The target was 2-amino-4-hydroxy-6-hydroxymethyldihydropteridine pyrophosphokinase from Candidatus Cloacimonas sp.

Target sequence: MIYHLLLGSNMQDPPRQIETACTQIAALAGVSISRQSRMRLTKPYGKTDQDDFYNMVLELESDLEAQDLLECLMDIEQSMGRVRAEKWGPRTIDIDILLAENTVISRKELNIPHSDLHNRAFALSLLCELVPDAIHPIYNKTMRELLDSLPGGNT

Starting binder sequence: ESEEMKRELEIVRELHRITTRDMRLGVFKIAEEEGLSDEEAYEIKSEFRQILQPIFKEEFARVKRKYQ

Predicted structure:
């Protein structure tokens, strides 16, 4: 199955953190990285006093079920650590599942497509570098159409 | 051929799912008993994952090679 992930980092050399995460993802059982977007610098969503985020989208081919993949990704996030070891403190790396082809999953801990994807112009922009014509299975719109419908979401 | 490969991949996938679930449950049960923090429990789980992932990675690859 083809998955699209969003990787983000705003601390401890963010480009290096993203590259480290890619290496660990590629080492996962039944997973290979087929493509990646460029890295983009964006302003933090929801907070204005944090450092800017570097973001990148990955395309994976995976033999793992979505829940197992999520578990592995969470372990990677945890193994790369948190600053100050705070339970809700900033993470060195954030890894989110954006899409799994046409799959819809709605669970307490797992939503595919990502529940906020249609509101995130930066994520849609990065997805458009790889799969601009991929259809959001809930909204029945392409990634490009979703991006164009957002304020300031010009590609 | 493709159906036989799909069946074997499903077995490997199911073994990966069961092993990962039982490892998670076992680590958190021991962490509760020993009074470990969530961070300590995740670190132990990460160490076990680093041991197990290469084994499952090779098993997925072996099945795919068998049916090439």
């Amino acid at each position: 199955m083809i998955y699209h992930l969003l990787l983000g980092s705003n601390m401890q050399d963010p480009p290096r953190q993203i590259e480290t995460a890619c290496t660990q993802i590629a080492a996962l059982a039944g997973v290979s990285i087929s493509r990646q977007s460029r890295m983009r610098l964006t302003k933090p969503y929801g907070k204005t006093d944090q450092d800017d985020f570097y973001n990148m989208v990955l395309e994976l081919e995976s033999d793992l079920e979505a829940q197992d993949l999520l578990e592995c990704l969470m372990d990677i996030e945890q193994s790369m650590g948190r600053v100050r070891a705070e339970k809700w403190g900033p993470r060195t790396i954030d890894i989110d599942i954006l899409l799994a082809e046409n799959t819809v999953i709605s669970r307490k801990e797992l939503n595919i497509p990502h529940s906020d994807l249609h509101n995130r112009a930066f994520a849609l922009s990065l997805l458009c570098e790889l799969v601009p014509d991929a259809i959001h299975p809930i909204y029945n719109k392409t990634m490009r159409e979703l991006l164009d419908s957002l304020p300031g979401g010009n590609t | 051929e493709s159906e036989e490969m799909k069946r074997e991949l499903e077995i490997v996938r199911e073994l990966h799912r069961i092993t990962t679930r039982d490892m998670r449950l076992g680590v958190f049960k021991i962490a509760e008993e020993e009074g470990l923090s969530d961070e300590e429990a995740y670190e132990i789980k990460s160490e076990f994952r680093q041991i197990l992932q290469p084994i499952f990675k090779e098993e997925f690859a072996r099945v795919k090679r068998k049916y090439q």

Every structure and outcome here was predicted by computer, and none was checked at the bench.

## Design 1: position 24

We began with arginine 24 to serine, in the binder's first helix. The starting binder had no reliable placement on the target, so Arg24 had no contacts we could trust. Upon this change, the complex was predicted to form about as readily. The placement stayed uncertain, and we kept the starting binder as the parent sequence.

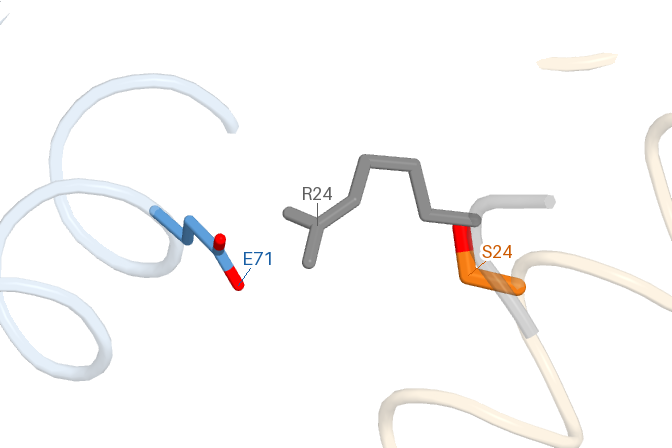
Arginine 24 to serine with target Glu71, showing the old side chain in gray, the new in orange and the target in blue. Dashes in these pictures mark polar contacts in a single prediction; a bond that most other predictions lack is treated as absent in the text.

## Design 2: positions 13, 38 and 56

Next came arginine 13 to glutamine in the first helix, with aspartate 38 to valine and phenylalanine 56 to leucine in the second. None had established contacts. Applied to this binder, the changes were predicted to be detrimental to binding. There was still no dependable interface to tell us why.

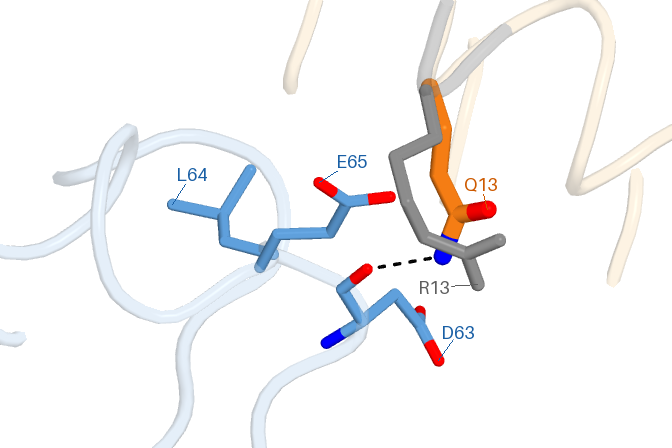
Arginine 13 to glutamine, with target Asp63, Leu64 and Glu65.

## Design 3: positions 42, 53 and 57

This design combined tyrosine 42 to asparagine, glutamine 53 to lysine and lysine 57 to valine, all second-helix residues without known partners. Our calculations indicated that the combination disfavored complex formation. Again the binder found no convincing position, and the parent sequence stood.

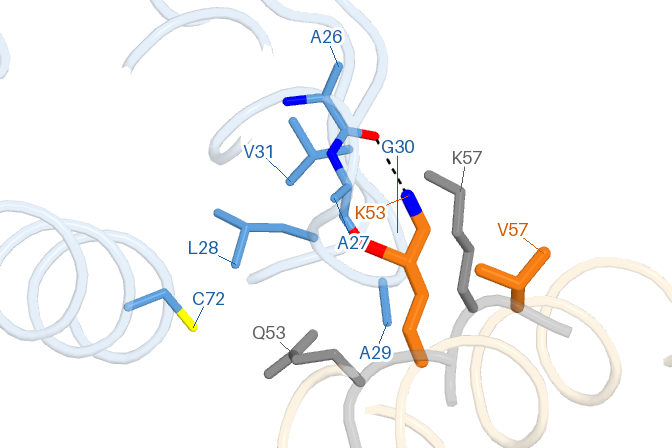
Glutamine 53 to lysine and lysine 57 to valine, with target Ala26 through Val31 and Cys72.

## Design 4: positions 1, 49 and 65

Here we had glutamate 1 to methionine at the binder's tip, plus arginine 49 to phenylalanine and arginine 65 to glutamate in the second helix. The old residues had no assignable contacts. Upon these changes, the modelled complex formed more readily.

Now we could see an interface. The binder's Phe49 rested against target Leu28, Cys72 and Asp75, while its Met1 and Glu65 made no lasting contact. The ring may have supplied a nonpolar anchor, though it was not tested alone. This became the parent sequence.

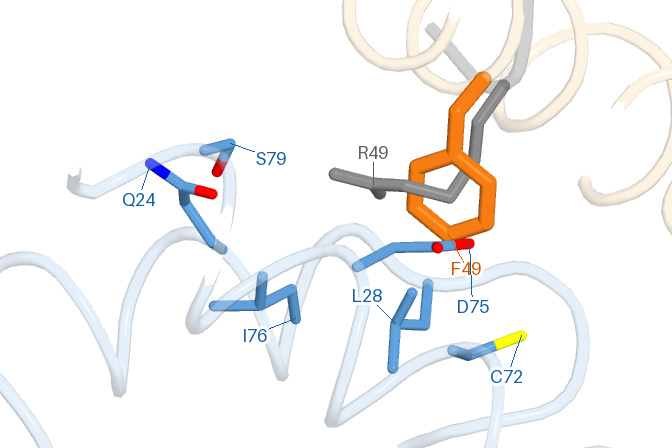
Arginine 49 to phenylalanine, with target residues including Leu28, Cys72 and Asp75.

## Design 5: position 45

The change was lysine 45 to arginine. In the second helix, Lys45 formed a salt bridge with target Asp75 and a hydrogen bond to Gln78. The substitution was predicted to be detrimental to binding. Arginine kept the bridge but lost the hydrogen bond, so lysine's compact amino group perhaps suited this arrangement better.

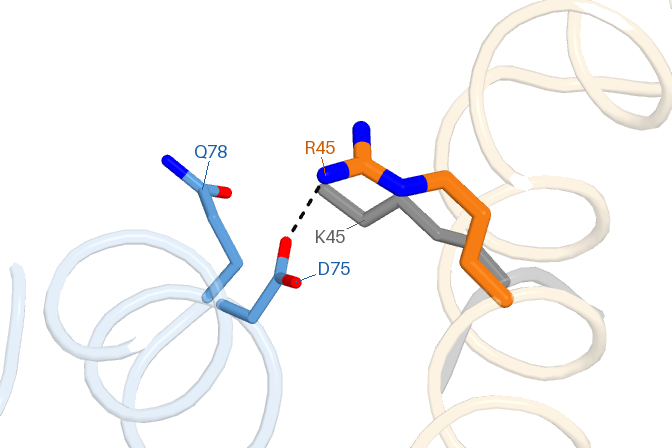
Lysine 45 to arginine, with target Asp75 and Gln78.

## Design 6: positions 17, 38 and 53

Three changes came together: arginine 17 to histidine, aspartate 38 to phenylalanine and glutamine 53 to tryptophan. On the target, Arg17 had leaned on Asp68, Asp38 had paired with Lys87, and Gln53 had touched Leu28 and hydrogen-bonded to the Ala29 backbone.

Our calculations indicated that these changes strongly disfavored complex formation. The binder no longer had a clear placement. Replacing several polar contacts with rings may have been too much, but we could not single one out.

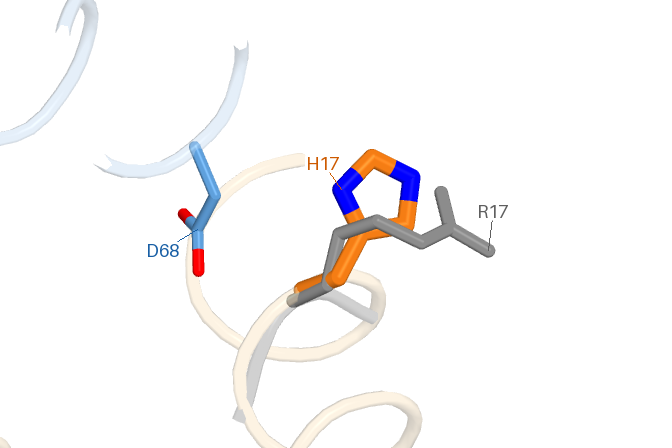
Arginine 17 to histidine, overlaid on the earlier design's pose, with target Asp68.

## Design 7: position 49

We then came to phenylalanine 49 to leucine, replacing the ring that lay against target Leu28, Cys72 and Asp75. Upon this change, the complex was predicted to form far more readily.

Leucine packed only against Asp75, but the binder's Tyr42 gained a hydrogen bond to target Gln78. The smaller side chain may have let the helix settle more comfortably, even while touching less itself. We carried it into the parent sequence.

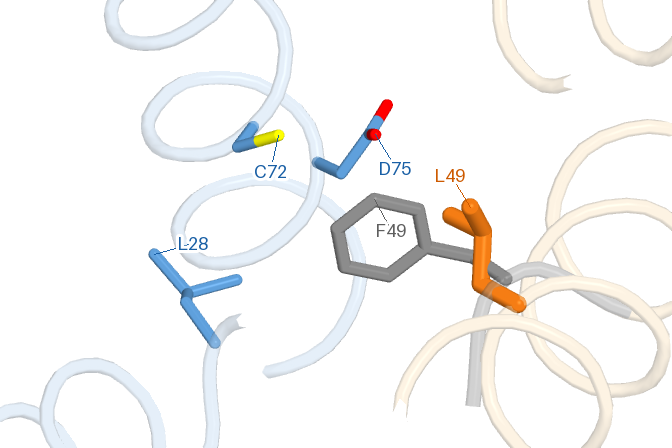
Phenylalanine 49 to leucine, with target Leu28, Cys72 and Asp75.

## Design 8: position 45

Lysine 45 to arginine returned, now alongside Leu49. The lysine still engaged target Asp75 and Gln78. Applied to this binder, the change was predicted to be detrimental to binding. The salt bridge survived, but binder positions 45 and 42 both lost their hydrogen bonds to Gln78. In this pose, matching the charge was apparently not enough.

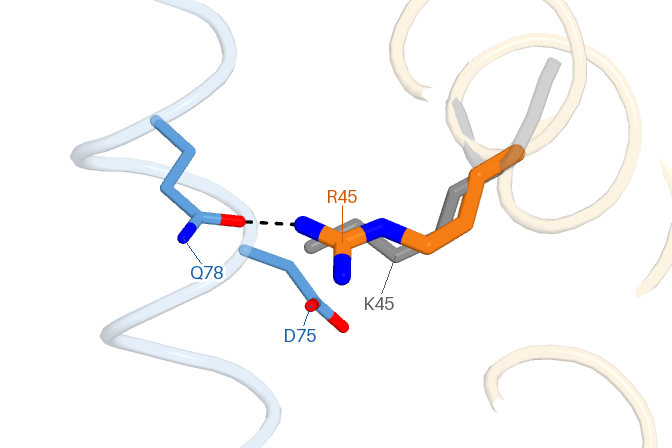
Lysine 45 to arginine, shown with target Asp75 and Gln78.

## Design 9: positions 13, 17 and 42

This design carried arginine 13 to aspartate, arginine 17 to lysine and tyrosine 42 to methionine. Arg13 had hydrogen-bonded to the target's Asp63 backbone and packed against Leu64 and Glu65. Arg17 had touched target Asp68, and Tyr42 had packed against and bonded to target Gln78.

Our calculations indicated that the trio strongly disfavored complex formation. No reliable pose remained. An aspartate facing an acidic loop and the loss of tyrosine's hydroxyl were both plausible causes.

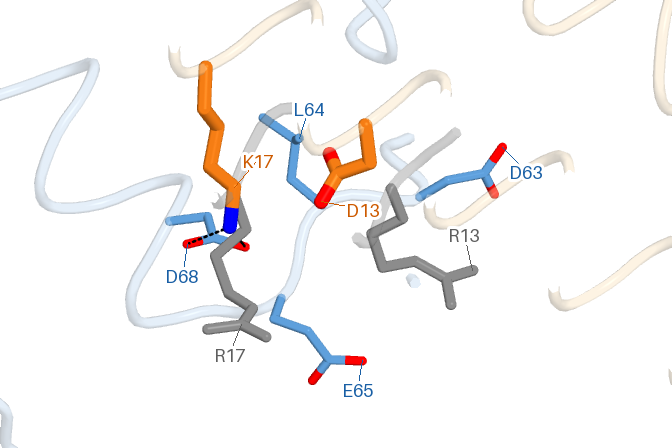
Arginine 13 to aspartate and arginine 17 to lysine, with target Asp63, Leu64, Glu65 and Asp68.

## Design 10: position 16

The single change here was histidine 16 to alanine. From the first helix, His16 packed against target Leu64 and hydrogen-bonded to Asp68. Upon this change, the modelled complex formed far less readily. The placement became uncertain, probably because a methyl group could neither cover the leucine as the ring had nor make a hydrogen bond.

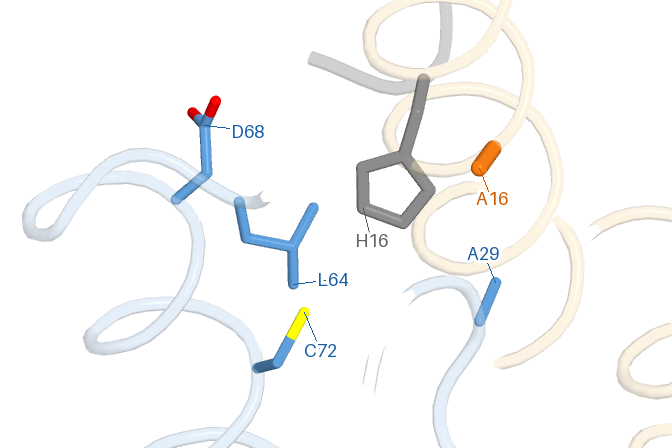
Histidine 16 to alanine, with target Ala29, Leu64, Asp68 and Cys72.

## Design 11: positions 56 and 60

Late in the second helix came phenylalanine 56 to tryptophan and phenylalanine 60 to arginine. Phe56 had only grazed target Ala29, whereas Phe60 had covered Ala29, Gly30, Asp63 and Leu64. The pair was predicted to be highly detrimental to binding, and no trustworthy interface remained. Putting a charge on this largely nonpolar patch may have been costly, although the bulkier tryptophan could also have interfered.

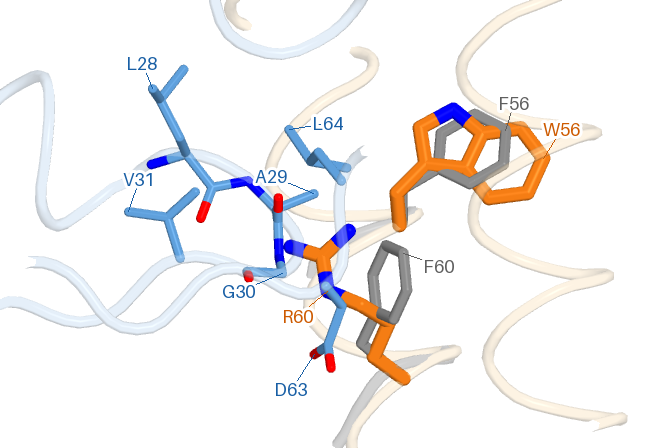
Phenylalanine 60 to arginine and phenylalanine 56 to tryptophan, overlaid on the earlier pose, with target Leu28 through Val31, Asp63 and Leu64.

## Design 12: position 49

Next was leucine 49 to lysine, where the leucine had packed against target Asp75. Our calculations indicated that this strongly disfavored complex formation.

Lysine merely brushed target Leu28, Cys72, Asp75 and Ile76, forming no salt bridge. The binder's His16 lost its bond to target Asp68, and its Arg24 lost packing on Glu71 and a bridge to Asp75. An unpaired charge here seemed to unsettle the other helix too.

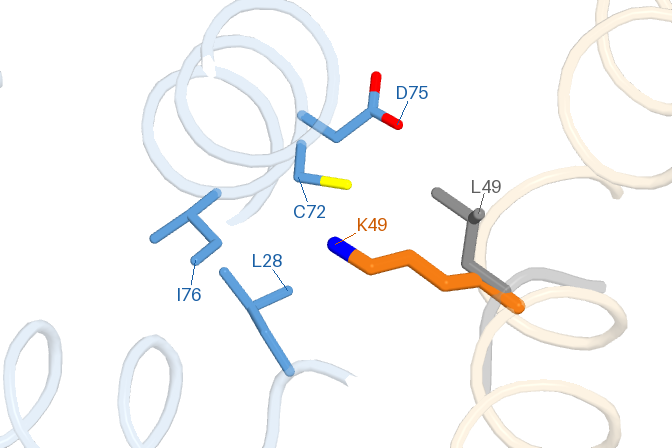
Leucine 49 to lysine, with target Leu28, Cys72, Asp75 and Ile76.

## Design 13: positions 1, 34 and 49

This time we had methionine 1 to glutamate, glutamate 34 to lysine in the first helix, and leucine 49 to arginine. Only Leu49 had a steady partner, target Asp75. Upon these changes, the complex was predicted to form far less readily. The binder lost its defined position. Arginine may have fitted poorly in this setting, but the other changes could have contributed.

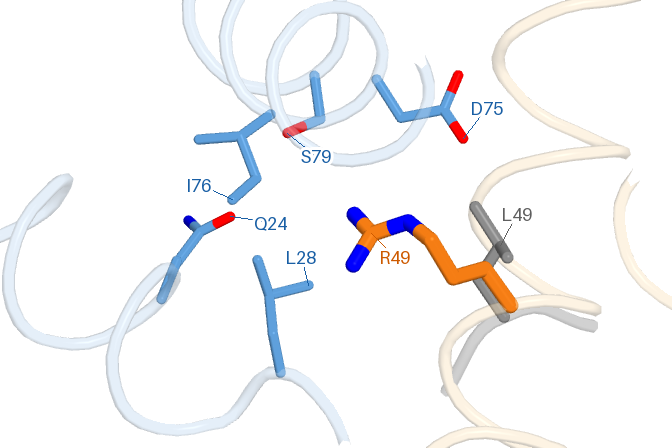
Leucine 49 to arginine, with target residues including Leu28, Asp75 and Ile76.

## Design 14: position 13

Arginine 13 to tyrosine altered the residue lying along target Leu64 and Glu65 and bonding to the Asp63 backbone. Applied to this binder, it was predicted to be highly detrimental to binding. The pose became unreliable, suggesting that this acidic loop preferred a flexible, positive side chain to a neutral ring.

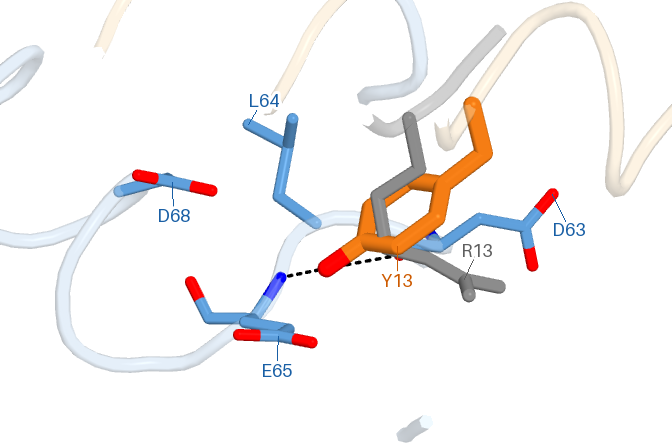
Arginine 13 to tyrosine, with target Asp63, Leu64, Glu65 and Asp68.

## Design 15: positions 45, 49 and 54

The second helix received lysine 45 to arginine, leucine 49 to arginine and proline 54 to lysine. Lys45 had engaged target Asp75 and Gln78, Leu49 had touched Asp75, and Pro54 had no steady partner. Our calculations indicated that the combination favored complex formation.

The binder shifted. Its Arg45 now paired with target Glu71, while its Arg49 bridged Glu71 and Asp75 and packed against Glu71 and Cys72. Its Lys54 made no steady contact. In the first helix, Arg13 traded its backbone bond and Glu65 contact for packing on target Asp63. His16 lost its bond to target Asp68 but gained Ala29, and Arg17 reached target Glu65.

Both arginine changes had appeared in poorer designs, so context evidently mattered. Removing proline, which disrupts helices, may have helped them reach the acids, but no design isolated that. All three changes entered the parent sequence.

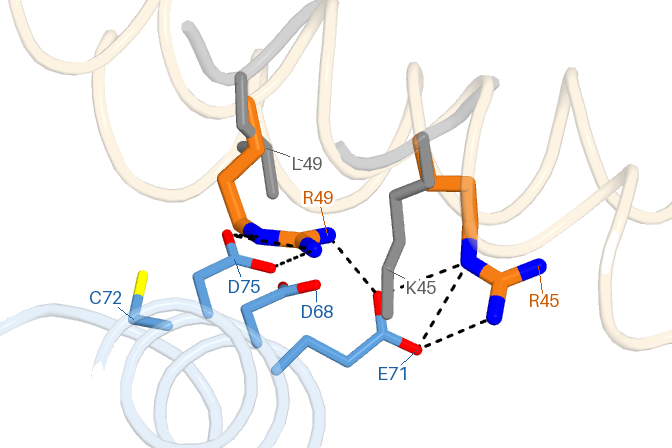
Leucine 49 to arginine and lysine 45 to arginine, with the old binder overlaid on the new pose beside target Asp68, Glu71, Cys72 and Asp75.

## Design 16: positions 42, 43 and 53

Here the changes were tyrosine 42 to arginine, glutamate 43 to aspartate and glutamine 53 to arginine. Tyr42 had packed on target Met74 and hydrogen-bonded to Asp75. Gln53 had lain against target Leu28 and Ala29, bonding to the latter's backbone, and Glu43 had no regular partner.

Upon these changes, the modelled complex formed far less readily, with no dependable pose. Extra positive charge apparently could not replace these fitted contacts, though the blame could not be divided.

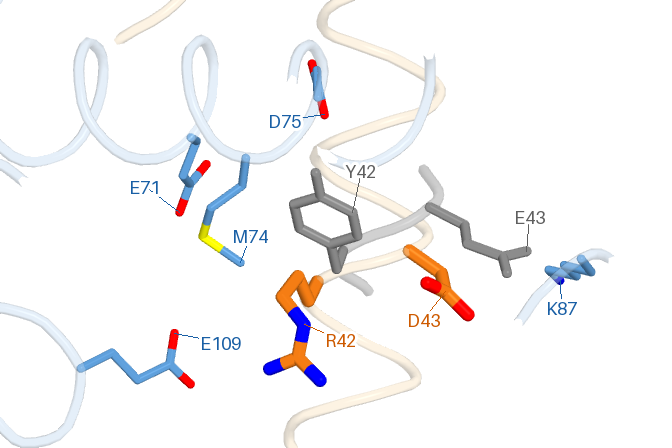
Tyrosine 42 to arginine and glutamate 43 to aspartate, with target residues including Glu71, Met74 and Asp75.

## Design 17: positions 7 and 28

In the binder's first helix came arginine 7 to lysine and phenylalanine 28 to aspartate, neither at a site of steady target contact. The pair was predicted to be beneficial for binding.

The new residues made no steady contact either. Elsewhere, the binder's Arg45 gained packing on target Glu71, and its Lys57 gained packing on Ala29 and a hydrogen bond to the Ala27 backbone. The effect was presumably indirect, and the contacts did not reveal how it arose. This became the parent sequence.

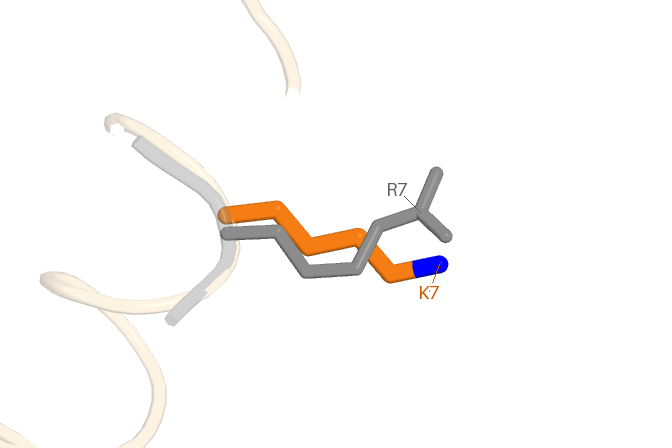
Arginine 7 to lysine, with no target residue close enough to draw.

## Design 18: positions 16 and 57

This design paired histidine 16 to tryptophan with lysine 57 to phenylalanine. His16 had packed against target Ala29 and Leu64, while Lys57 had touched target Leu28 and Ala29 and bonded to the Ala27 backbone. Our calculations indicated that the pair strongly disfavored complex formation.

Trp16 kept both packing partners and added a hydrogen bond to the target's Ala29 backbone, but Phe57 retained only Ala29. Losing lysine's contacts or crowding the loop with larger rings might have explained the decline.

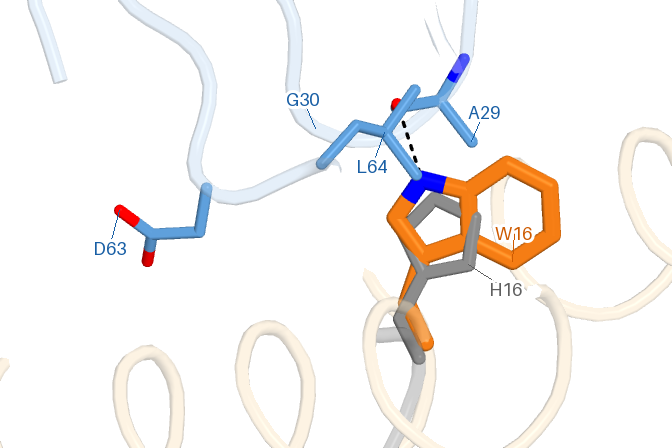
Histidine 16 to tryptophan, with target Ala29, Gly30, Asp63 and Leu64.

## What the target asked of a binder

The best sequence was design 17: MSEEMKKELEIVRELHRITTRDMRLGVDKIAEEEGLSDEEAYEIRSEFRQILQKIFKEEFARVKEKYQ

It was predicted to bind far better than the start, with a confidently modelled interface. It carried Met1, Lys7, Asp28, Arg45, Lys54 and Glu65, while position 49 had returned to its original arginine.

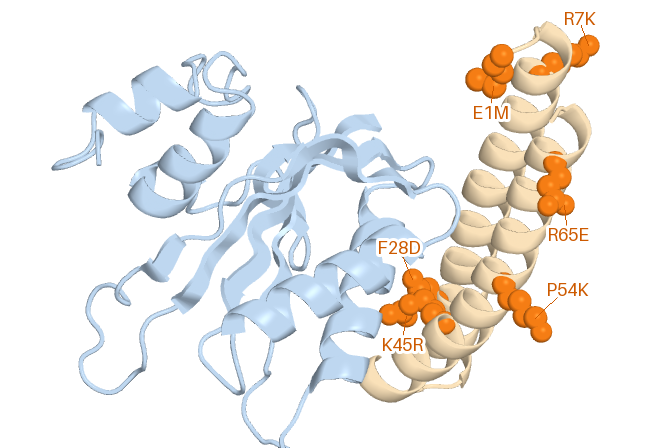
The final complex, with the target in pale blue, the binder in pale orange and side chains differing from the start as orange spheres.

The predictions favored positive side chains facing the target's acids. From the binder's first helix, Arg13 lay against target Asp63, Arg17 and Arg21 paired with Glu65, and Arg24 paired with Glu65 and Asp68. From the second, Arg45 paired with target Glu71, and Arg49 with Glu71 and Asp75. That arginine pair was favored in the shifted pose that came with removing Pro54. In the earlier pose, lysine at 45 and leucine at 49 did better.

The predictions also favored close packing and hydrogen bonds around these charges. The binder's His16 covered target Ala29 and Leu64, its Thr20 met Leu64 and Asp68, and its Phe60 covered Ala29 and Gly30. Its Tyr42 rested on target Met74 and, like Ser46, bonded to Asp75. Its Gln53 and Lys57 packed on target Leu28 and Ala29 while bonding to nearby backbone.

The clearest things to avoid, each tested alone in the earlier pose, were tyrosine at binder position 13, alanine at 16 and lysine at 49. Combinations replacing Tyr42, Gln53, Lys57 or Phe60 were also disfavored, so the predictions favored keeping those side chains and adding positive charge only where it could reach an acidic partner.